Client: My target is an RNA-binding S4 domain-containing protein from Micrococcaceae: MSTDPEPLSIRDDMIRLGQAMKLANLVEDGQQARTVITEGYVSVNGRTVTERGRQLHPGDVIEFSGRAVRLEKEA

The starting antibody Fv is: VH: EVQLVESGGGLVQPGRSLRLSCTASGFTITDYRMSWVRQAPGKGLEWVAEIRNRRGKVHTEYAESVKGRFTISRDDSKSIVYLQMNSLRTEDTALYYCTRKDLIYSSGTSYYYEGILVWGKGTTVTVSS VL: DIQMTQSPSSVSASVGDRVTITCRASQSIDDFLNWYQQKPGKAPKLLIYAASSLQSGVPSRFSGSGSGTDFTLTISSLQPEDFASYFCQQGETTRLTFGGGTKVEME

Predicted starting complex, target first:
């Protein structure tokens, strides 16, 4: 796994997992996000997450398909 | 000013080919999902194809009704999106719109949504024997 | 592909009437549902995104509701400029799909 996550800027203090994955181009669309999350291929902060609506915050790290993304609050 | 201007429509016989062009101004086409949407006379809207960047690569997607016959492409330096239409059928007769999908942030819901905000005026393709 | 079933296909109405248009998706699309207005000879115009959020410049007589599979567009008091066709569009998948459209006509 990469130890150097790519940044993903978000406007609010929260974004839902499926939306974050779409915004980061980790998935192609909402349907793909739903599928890969519910089937257990996605980790947040090192733990598998199966809810597309899981609330994430700045500092959280998403891992999927060999990529890691860290959420950051937009300046 | 953001603008999309289509050209290349016309009257052709079934089995022939046409190439539509969409000239974009006021924005960088590689930053957006660019698409063609068509409307048969007196009918509804049908999404046809999309071209976009993803992970440094160009990606395309097609409606099942045109897959294998149509090819969407673009010339980034000229800011033009193309639709190459081969093996045309009478059911391809329509007004073809070039479109830009925008990312819309809905404050308070923490959701990012997509909508087609920019439409060209369209170019007419008539496929008739 | 996600099919969008829109009804009615047409409605005859008078100025001041309440008009309701429905759209049903073949599978859940959460709230990734847009509504467009199209006047004759013109390109479609986005009215509502995210099922219920009004696009900038859209009058408050337009409202949208629903989530999952069933969605409604309501015009609370029809105005002369509202005689047009209306289309729903799902945005859950890359292969976008539109409803068949509803033509709102003057009676």
């Amino acid at each position: 796994m990469s130890t150097d996550p790519e940044p993903l800027s978000i406007r609010d203090d929260m974004i839902r997992l499926g939306q974050a994955m779409k915004l980061a181009n980790l998935v192609e669309d909402g349907q793909q996000a739903r599928t890969v999350i519910t089937e257990g291929y996605v980790s947040v902060n090192g733990r598998t997450v199966t809810e597309r609506g899981r609330q994430l915050h700045p500092g959280d790290v998403i891992e999927f398909s060999g990529r890691a993304v860290r959420l950051e609050k937009e300046a | 000013e953001v603008q999309l201007v289509e050209s290349g429509g016309g009257l052709v016989q079934p089995g022939r080919s046409l190439r539509l062009s969409c000239t974009a101004s006021g924005f960088t086409i590689t930053d957006y999902r660019m698409s063609w949407v068509r409307q048969a006379p007196g009918k509804g809207l049908e999404w046809v194809a999309e071209i976009r960047n993803r992970r440094g690569k160009v990606h395309t997607e097609y409606a099942e009704s045109v897959k294998g016959r149509f090819t969407i492409s673009r010339d980034d330096s000229k800011s033009i999106v193309y639709l190459q239409m081969n093996s045309l059928r009478t059911e391809d007769t329509a007004l073809y719109y070039c479109t830009r999908k925008d990312l819309i942030y809905s404050s308070g819901t923490s959701y990012y949504y997509e909508g087609i905000l920019v439409w060209g005026k369209g170019t007419t393709v008539t496929v008739s024997s | 592909d996600i099919q969008m079933t829109q009804s009615p296909s047409s409605v005859s109405a008078s100025v001041g009437d309440r008009v309701t248009i429905t759209c049903r998706a073949s599978q859940s699309i959460d709230d990734f549902l847009n509504w467009y207005q199209q006047k004759p000879g013109k390109a479609p115009k986005l009215l509502i995104y995210a099922a219920s959020s009004l696009q900038s410049g859209v009058p408050s007589r337009f409202s949208g509701s629903g989530s999952g599979t069933d969605f409604t567009l309501t015009i609370s008091s029809l105005q002369p400029e509202d005689f047009a066709s209306y289309f729903c569009q799902q945005g859950e998948t890359t292969r976008l799909t539109f409803g068949g459209g509803t033509k709102v006509e003057m009676e």

How does it sit?

Consultant: Numbering runs sequentially along each chain, and residues without a VH or VL label are the target's. In CDR-H3, VH Y105 lies against R11 and D12, and VH Y112 against I15 and L23. CDR-H2 arginines pair with E28. VL D30 and VL E92 form salt bridges with R34 and R52, while CDR-L3 follows D29 to Q31. All structures and outcomes here are computed, with no experimental confirmation.

Client: Suppose VL T94M is introduced. What happens to binding?

Consultant: It likely improves, making this the current lead. Methionine keeps the backbone hydrogen bond to D29 and trades threonine's side-chain bond for packing, so that hydroxyl appears dispensable.

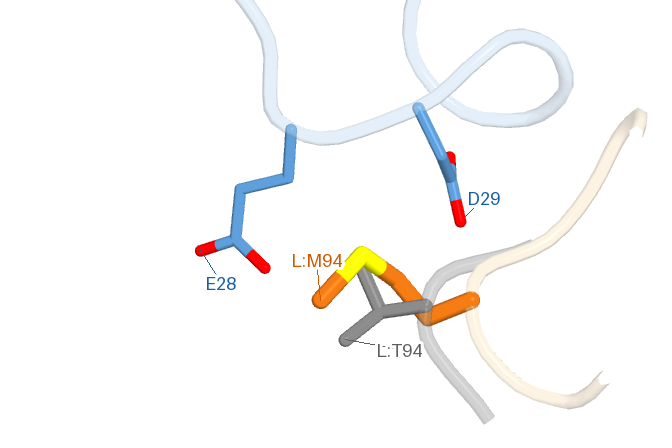
VL T94M beside E28 and D29, with the old side chain gray, the new one orange and target residues blue. The close-ups each come from a single predicted structure, whose polar contacts are dashed; the description keeps to bonds found in a majority of the models.

Client: How would you classify VH S107R+Y111F?

Consultant: As a large predicted decrease. VH S107 only grazes D12, while VH Y111 rests against Q19 and K22 and hydrogen-bonds to the latter. The variant has no reliable placement, so I cannot trace the loss to either change.

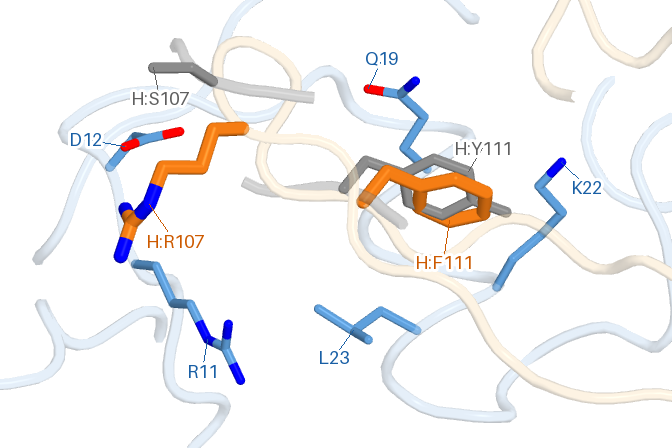
VH S107R+Y111F with D12, Q19 and K22.

Client: Does VH S110D leave binding unchanged?

Consultant: No, predicted binding falls sharply. The serine fits against I10 and I15 and bonds to the backbone of D12 and M14. The variant's pose is uncertain, but aspartate may be poorly tolerated so close to acidic D12.

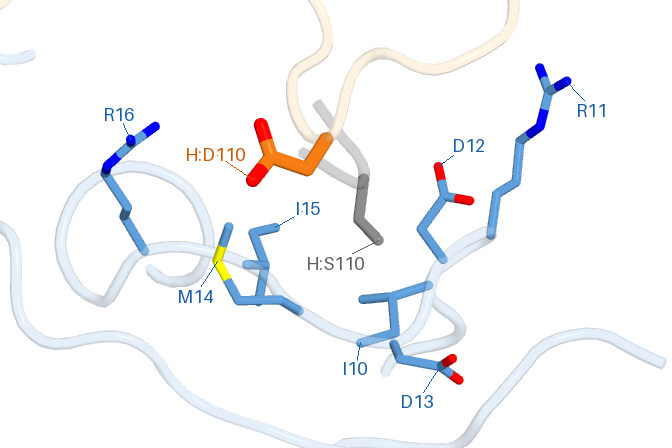
VH S110D laid onto the earlier pose, among I10, D12, M14 and I15.

Client: Is VH S106E + VL D31Y an improvement over the current lead?

Consultant: No, it is predicted to be a big step backward. Neither residue at VH 106 makes steady contact, and the tyrosine loses VL D31's faint touch on R16 and Q19. The pose shifts, with VH S110 losing its hold on I10 and the D12 backbone, so the harm may be indirect.

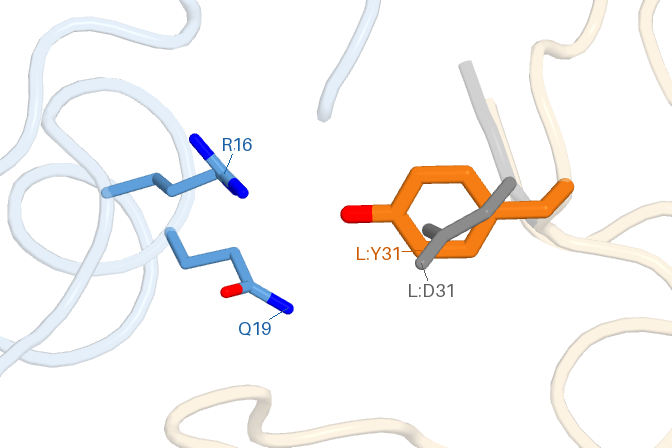
VL D31Y with R16 and Q19.

Client: What would happen with VH Y111S + VL E92F?

Consultant: Binding would likely improve, and both changes join the lead. Phenylalanine gives up the R52 salt bridge, keeps the backbone bond to G30 and extends packing from G30 and Q31 to R34, perhaps because a ring suits arginine's flat surface. Serine surrenders the tyrosine's K22 contacts and only brushes R16 and Q19. Neither change can be credited alone.

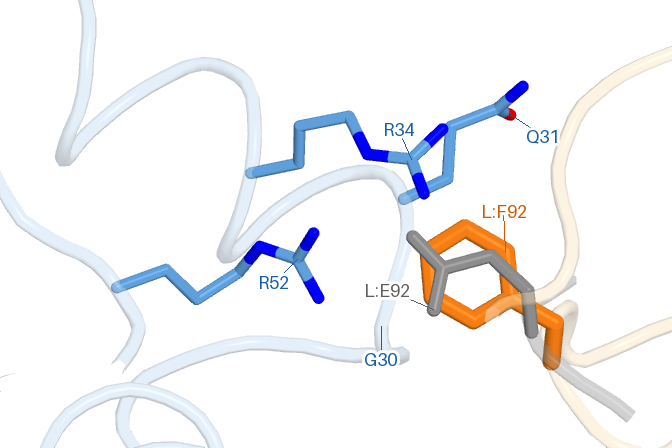
VL E92F with G30, Q31, R34 and R52.

Client: Is binding increased, decreased or unchanged by VH R33T+S107T?

Consultant: About unchanged in the prediction, so the lead stays. The original residues merely skim E28 and D12, respectively, and neither threonine holds a contact, suggesting there is little to lose.

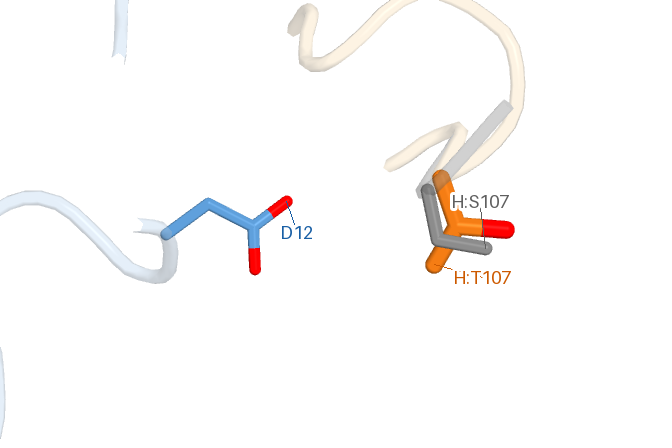
VH S107T with D12.

Client: Does VL T93N leave binding as it is?

Consultant: No, it is expected to drop. Asparagine still lies against Q31 and adds a hydrogen bond to it, so the local contacts do not explain this. Elsewhere, VH R54 loses packing with N25 and VH Y105 with D12, which may contribute.

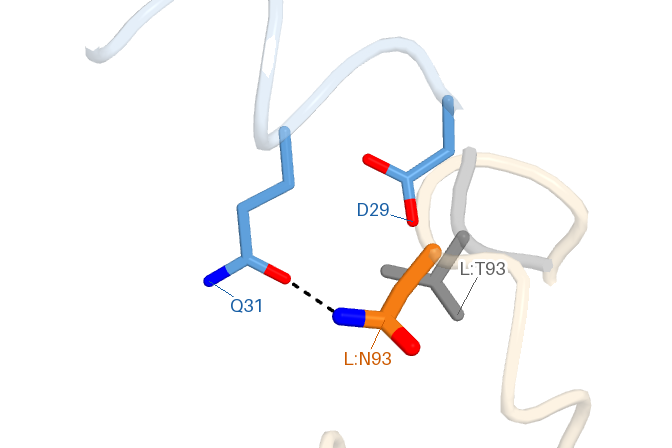
VL T93N beside D29 and Q31.

Client: Does VL D30E+T93R beat the current lead?

Consultant: No, it is predicted to be far worse. VL D30 bridges both R34 and R52, whereas the longer glutamate holds only R52. The new arginine bonds to Q31 but brings positive charge toward a basic patch. Either could be responsible.

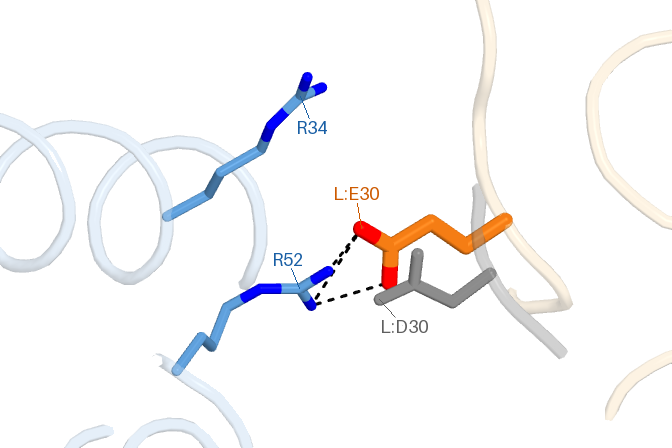
VL D30E with R34 and R52.

Client: Suppose VH R55K + VL G91A goes in. What then?

Consultant: Probably little change, and neither is kept. Lysine, like arginine, sets a positive charge against R67, and alanine, like glycine, scarcely reaches K22.

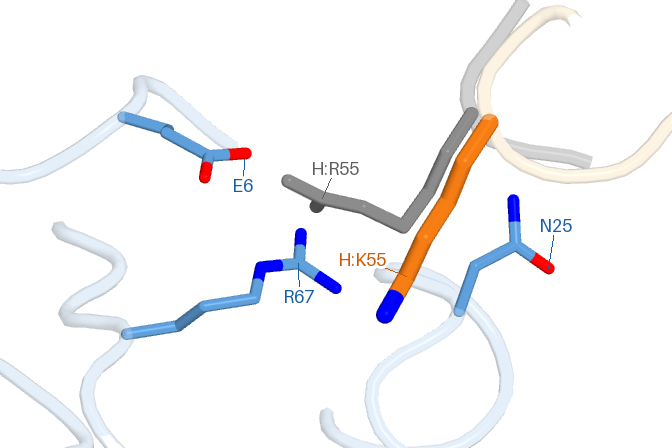
VH R55K with E6, N25 and R67.

Client: How would you classify VL F32D+M94N?

Consultant: Predicted binding increases, and this becomes the current lead. Aspartate replaces a ring that hardly meets Q19 and forms a salt bridge with K22. Asparagine retains the backbone bond and packing with D29, and hydrogen-bonds to E28 where methionine only packed. Both plausibly suit this charged surface, though their shares are not separated.

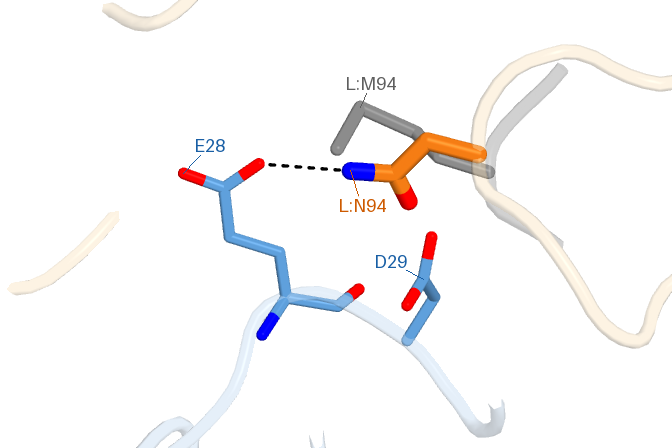
VL M94N beside E28 and D29.

Client: Is binding unchanged by VL N94E?

Consultant: Yes, roughly, as modelled, so asparagine stays. Glutamate keeps the D29 contacts but puts a like charge beside E28 in place of a hydrogen bond. A salt bridge gained between VH R52 and E28 may compensate.

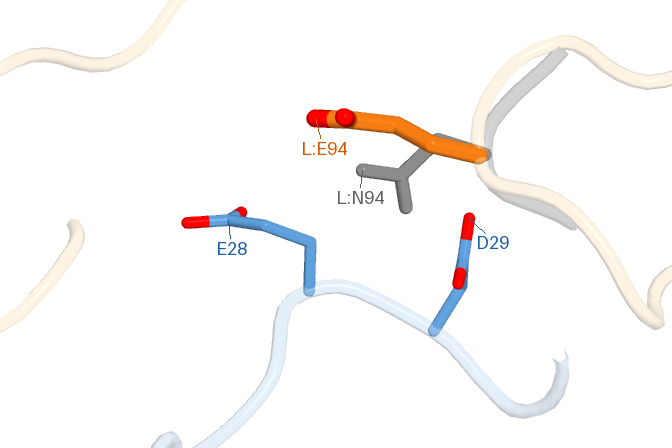
VL N94E beside E28 and D29.

Client: Is VH Y105V + VL T93S an improvement?

Consultant: No, a predicted step backward. Valine still touches R11 but loses tyrosine's packing and hydrogen bond with D12, while serine loosens the contact with Q31. Both side chains shrink, and either may leave too little against the target.

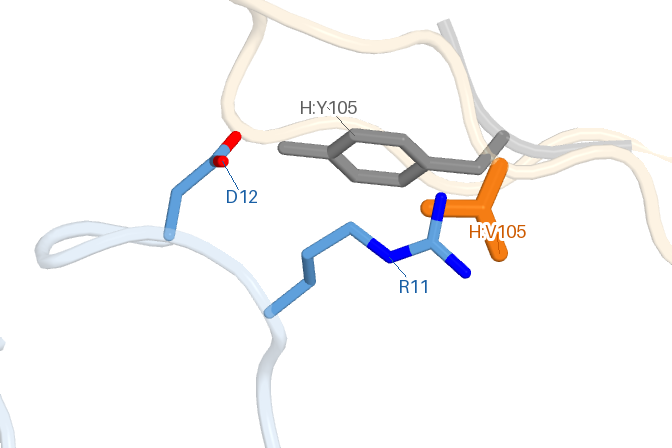
VH Y105V with R11 and D12.

Client: What would VH S110T + VL N94T do?

Consultant: Probably very little, so the lead stands. VH T110 exchanges a bond to D12 for one to R16 and lies against M14. VL T94 bonds to D29 instead of E28. Small polar residues seem able to swap partners here.

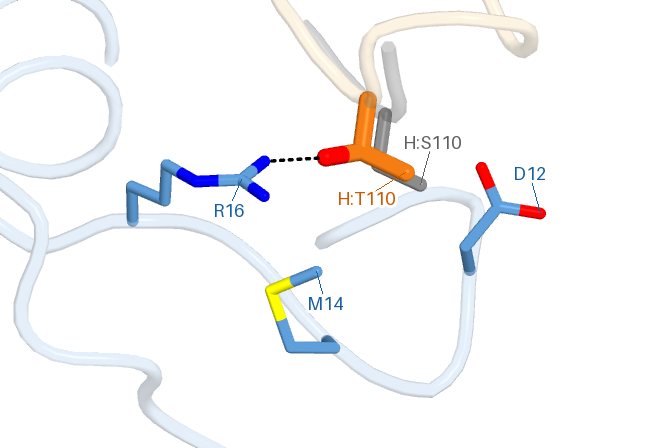
VH S110T among D12, M14 and R16.

Client: Does VH R54T increase binding, decrease it or neither?

Consultant: Neither appreciably, by prediction, and it is not carried forward. Threonine settles against N25, abandoning arginine's salt bridge to E28, and VL N94 also loses its E28 bond. Those contacts apparently matter little.

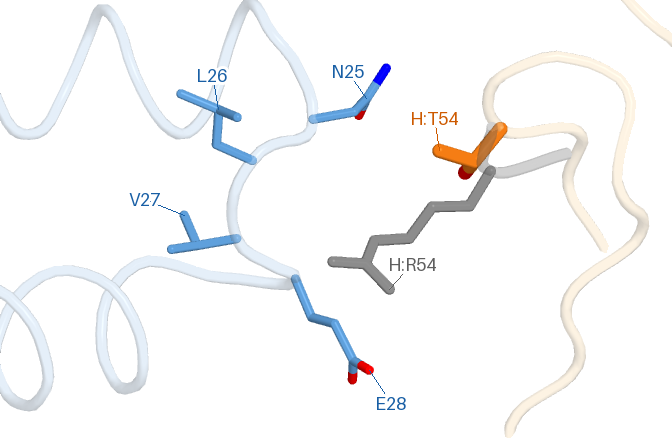
VH R54T with N25 through E28.

Client: Does VH Y112G + VL N94G leave binding unchanged?

Consultant: No, computed binding drops steeply. VH Y112 covers I15 and L23 and bonds to Q19 and the R11 backbone, whereas glycine just grazes Q19. VL G94 keeps only the backbone bond to D29. Losing hydrophobic packing is a plausible cause, but both glycines could also loosen their loops.

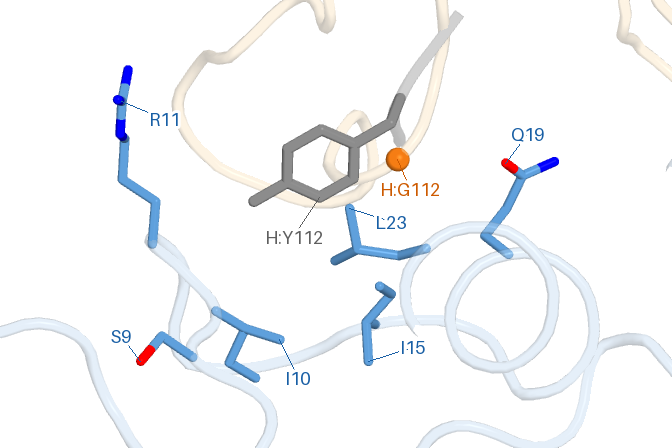
VH Y112G with R11, I15, Q19 and L23.

Client: Which design is best overall?

Consultant: The one carrying VH Y111S and VL F32D+E92F+T94N relative to the start. It is predicted to bind far better, with moderate confidence in its interface: VH: EVQLVESGGGLVQPGRSLRLSCTASGFTITDYRMSWVRQAPGKGLEWVAEIRNRRGKVHTEYAESVKGRFTISRDDSKSIVYLQMNSLRTEDTALYYCTRKDLIYSSGTSSYYEGILVWGKGTTVTVSS VL: DIQMTQSPSSVSASVGDRVTITCRASQSIDDDLNWYQQKPGKAPKLLIYAASSLQSGVPSRFSGSGSGTDFTLTISSLQPEDFASYFCQQGFTNRLTFGGGTKVEME

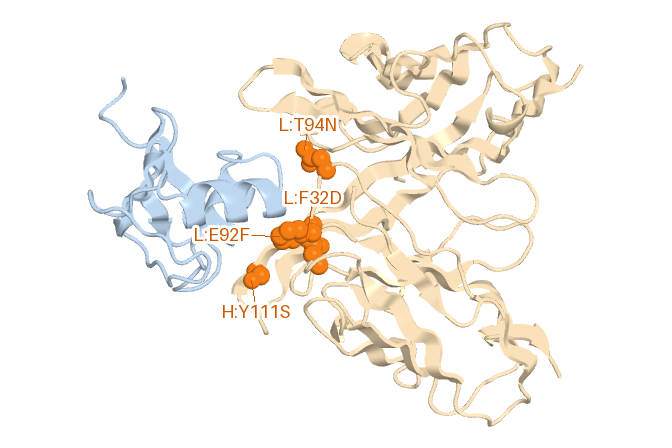
The final complex, target pale blue and binder pale orange, with side chains that differ from the start as orange spheres.

Client: What does this target want from a binder?

Consultant: The predictions favor tyrosines at VH 112, over I15 and L23, and at VH 105, against R11 and D12, with a small neutral hydroxyl residue at VH 110. They favor aspartates at VL 30, facing R34 and R52, and VL 32, facing K22, plus phenylalanine at VL 92 and threonine at VL 93 along Q31. Most of these preferences rest on paired changes. VL 94 accepts several side chains while its backbone holds D29, and VH 54 does not appear to need its charge.

They disfavor aspartate at VH 110 and asparagine at VL 93. Paired variants also caution against shrinking VH Y105 or VH Y112, lengthening VL D30, or placing bulky or charged residues at VH 106 and VH 107 or tyrosine at VL 31.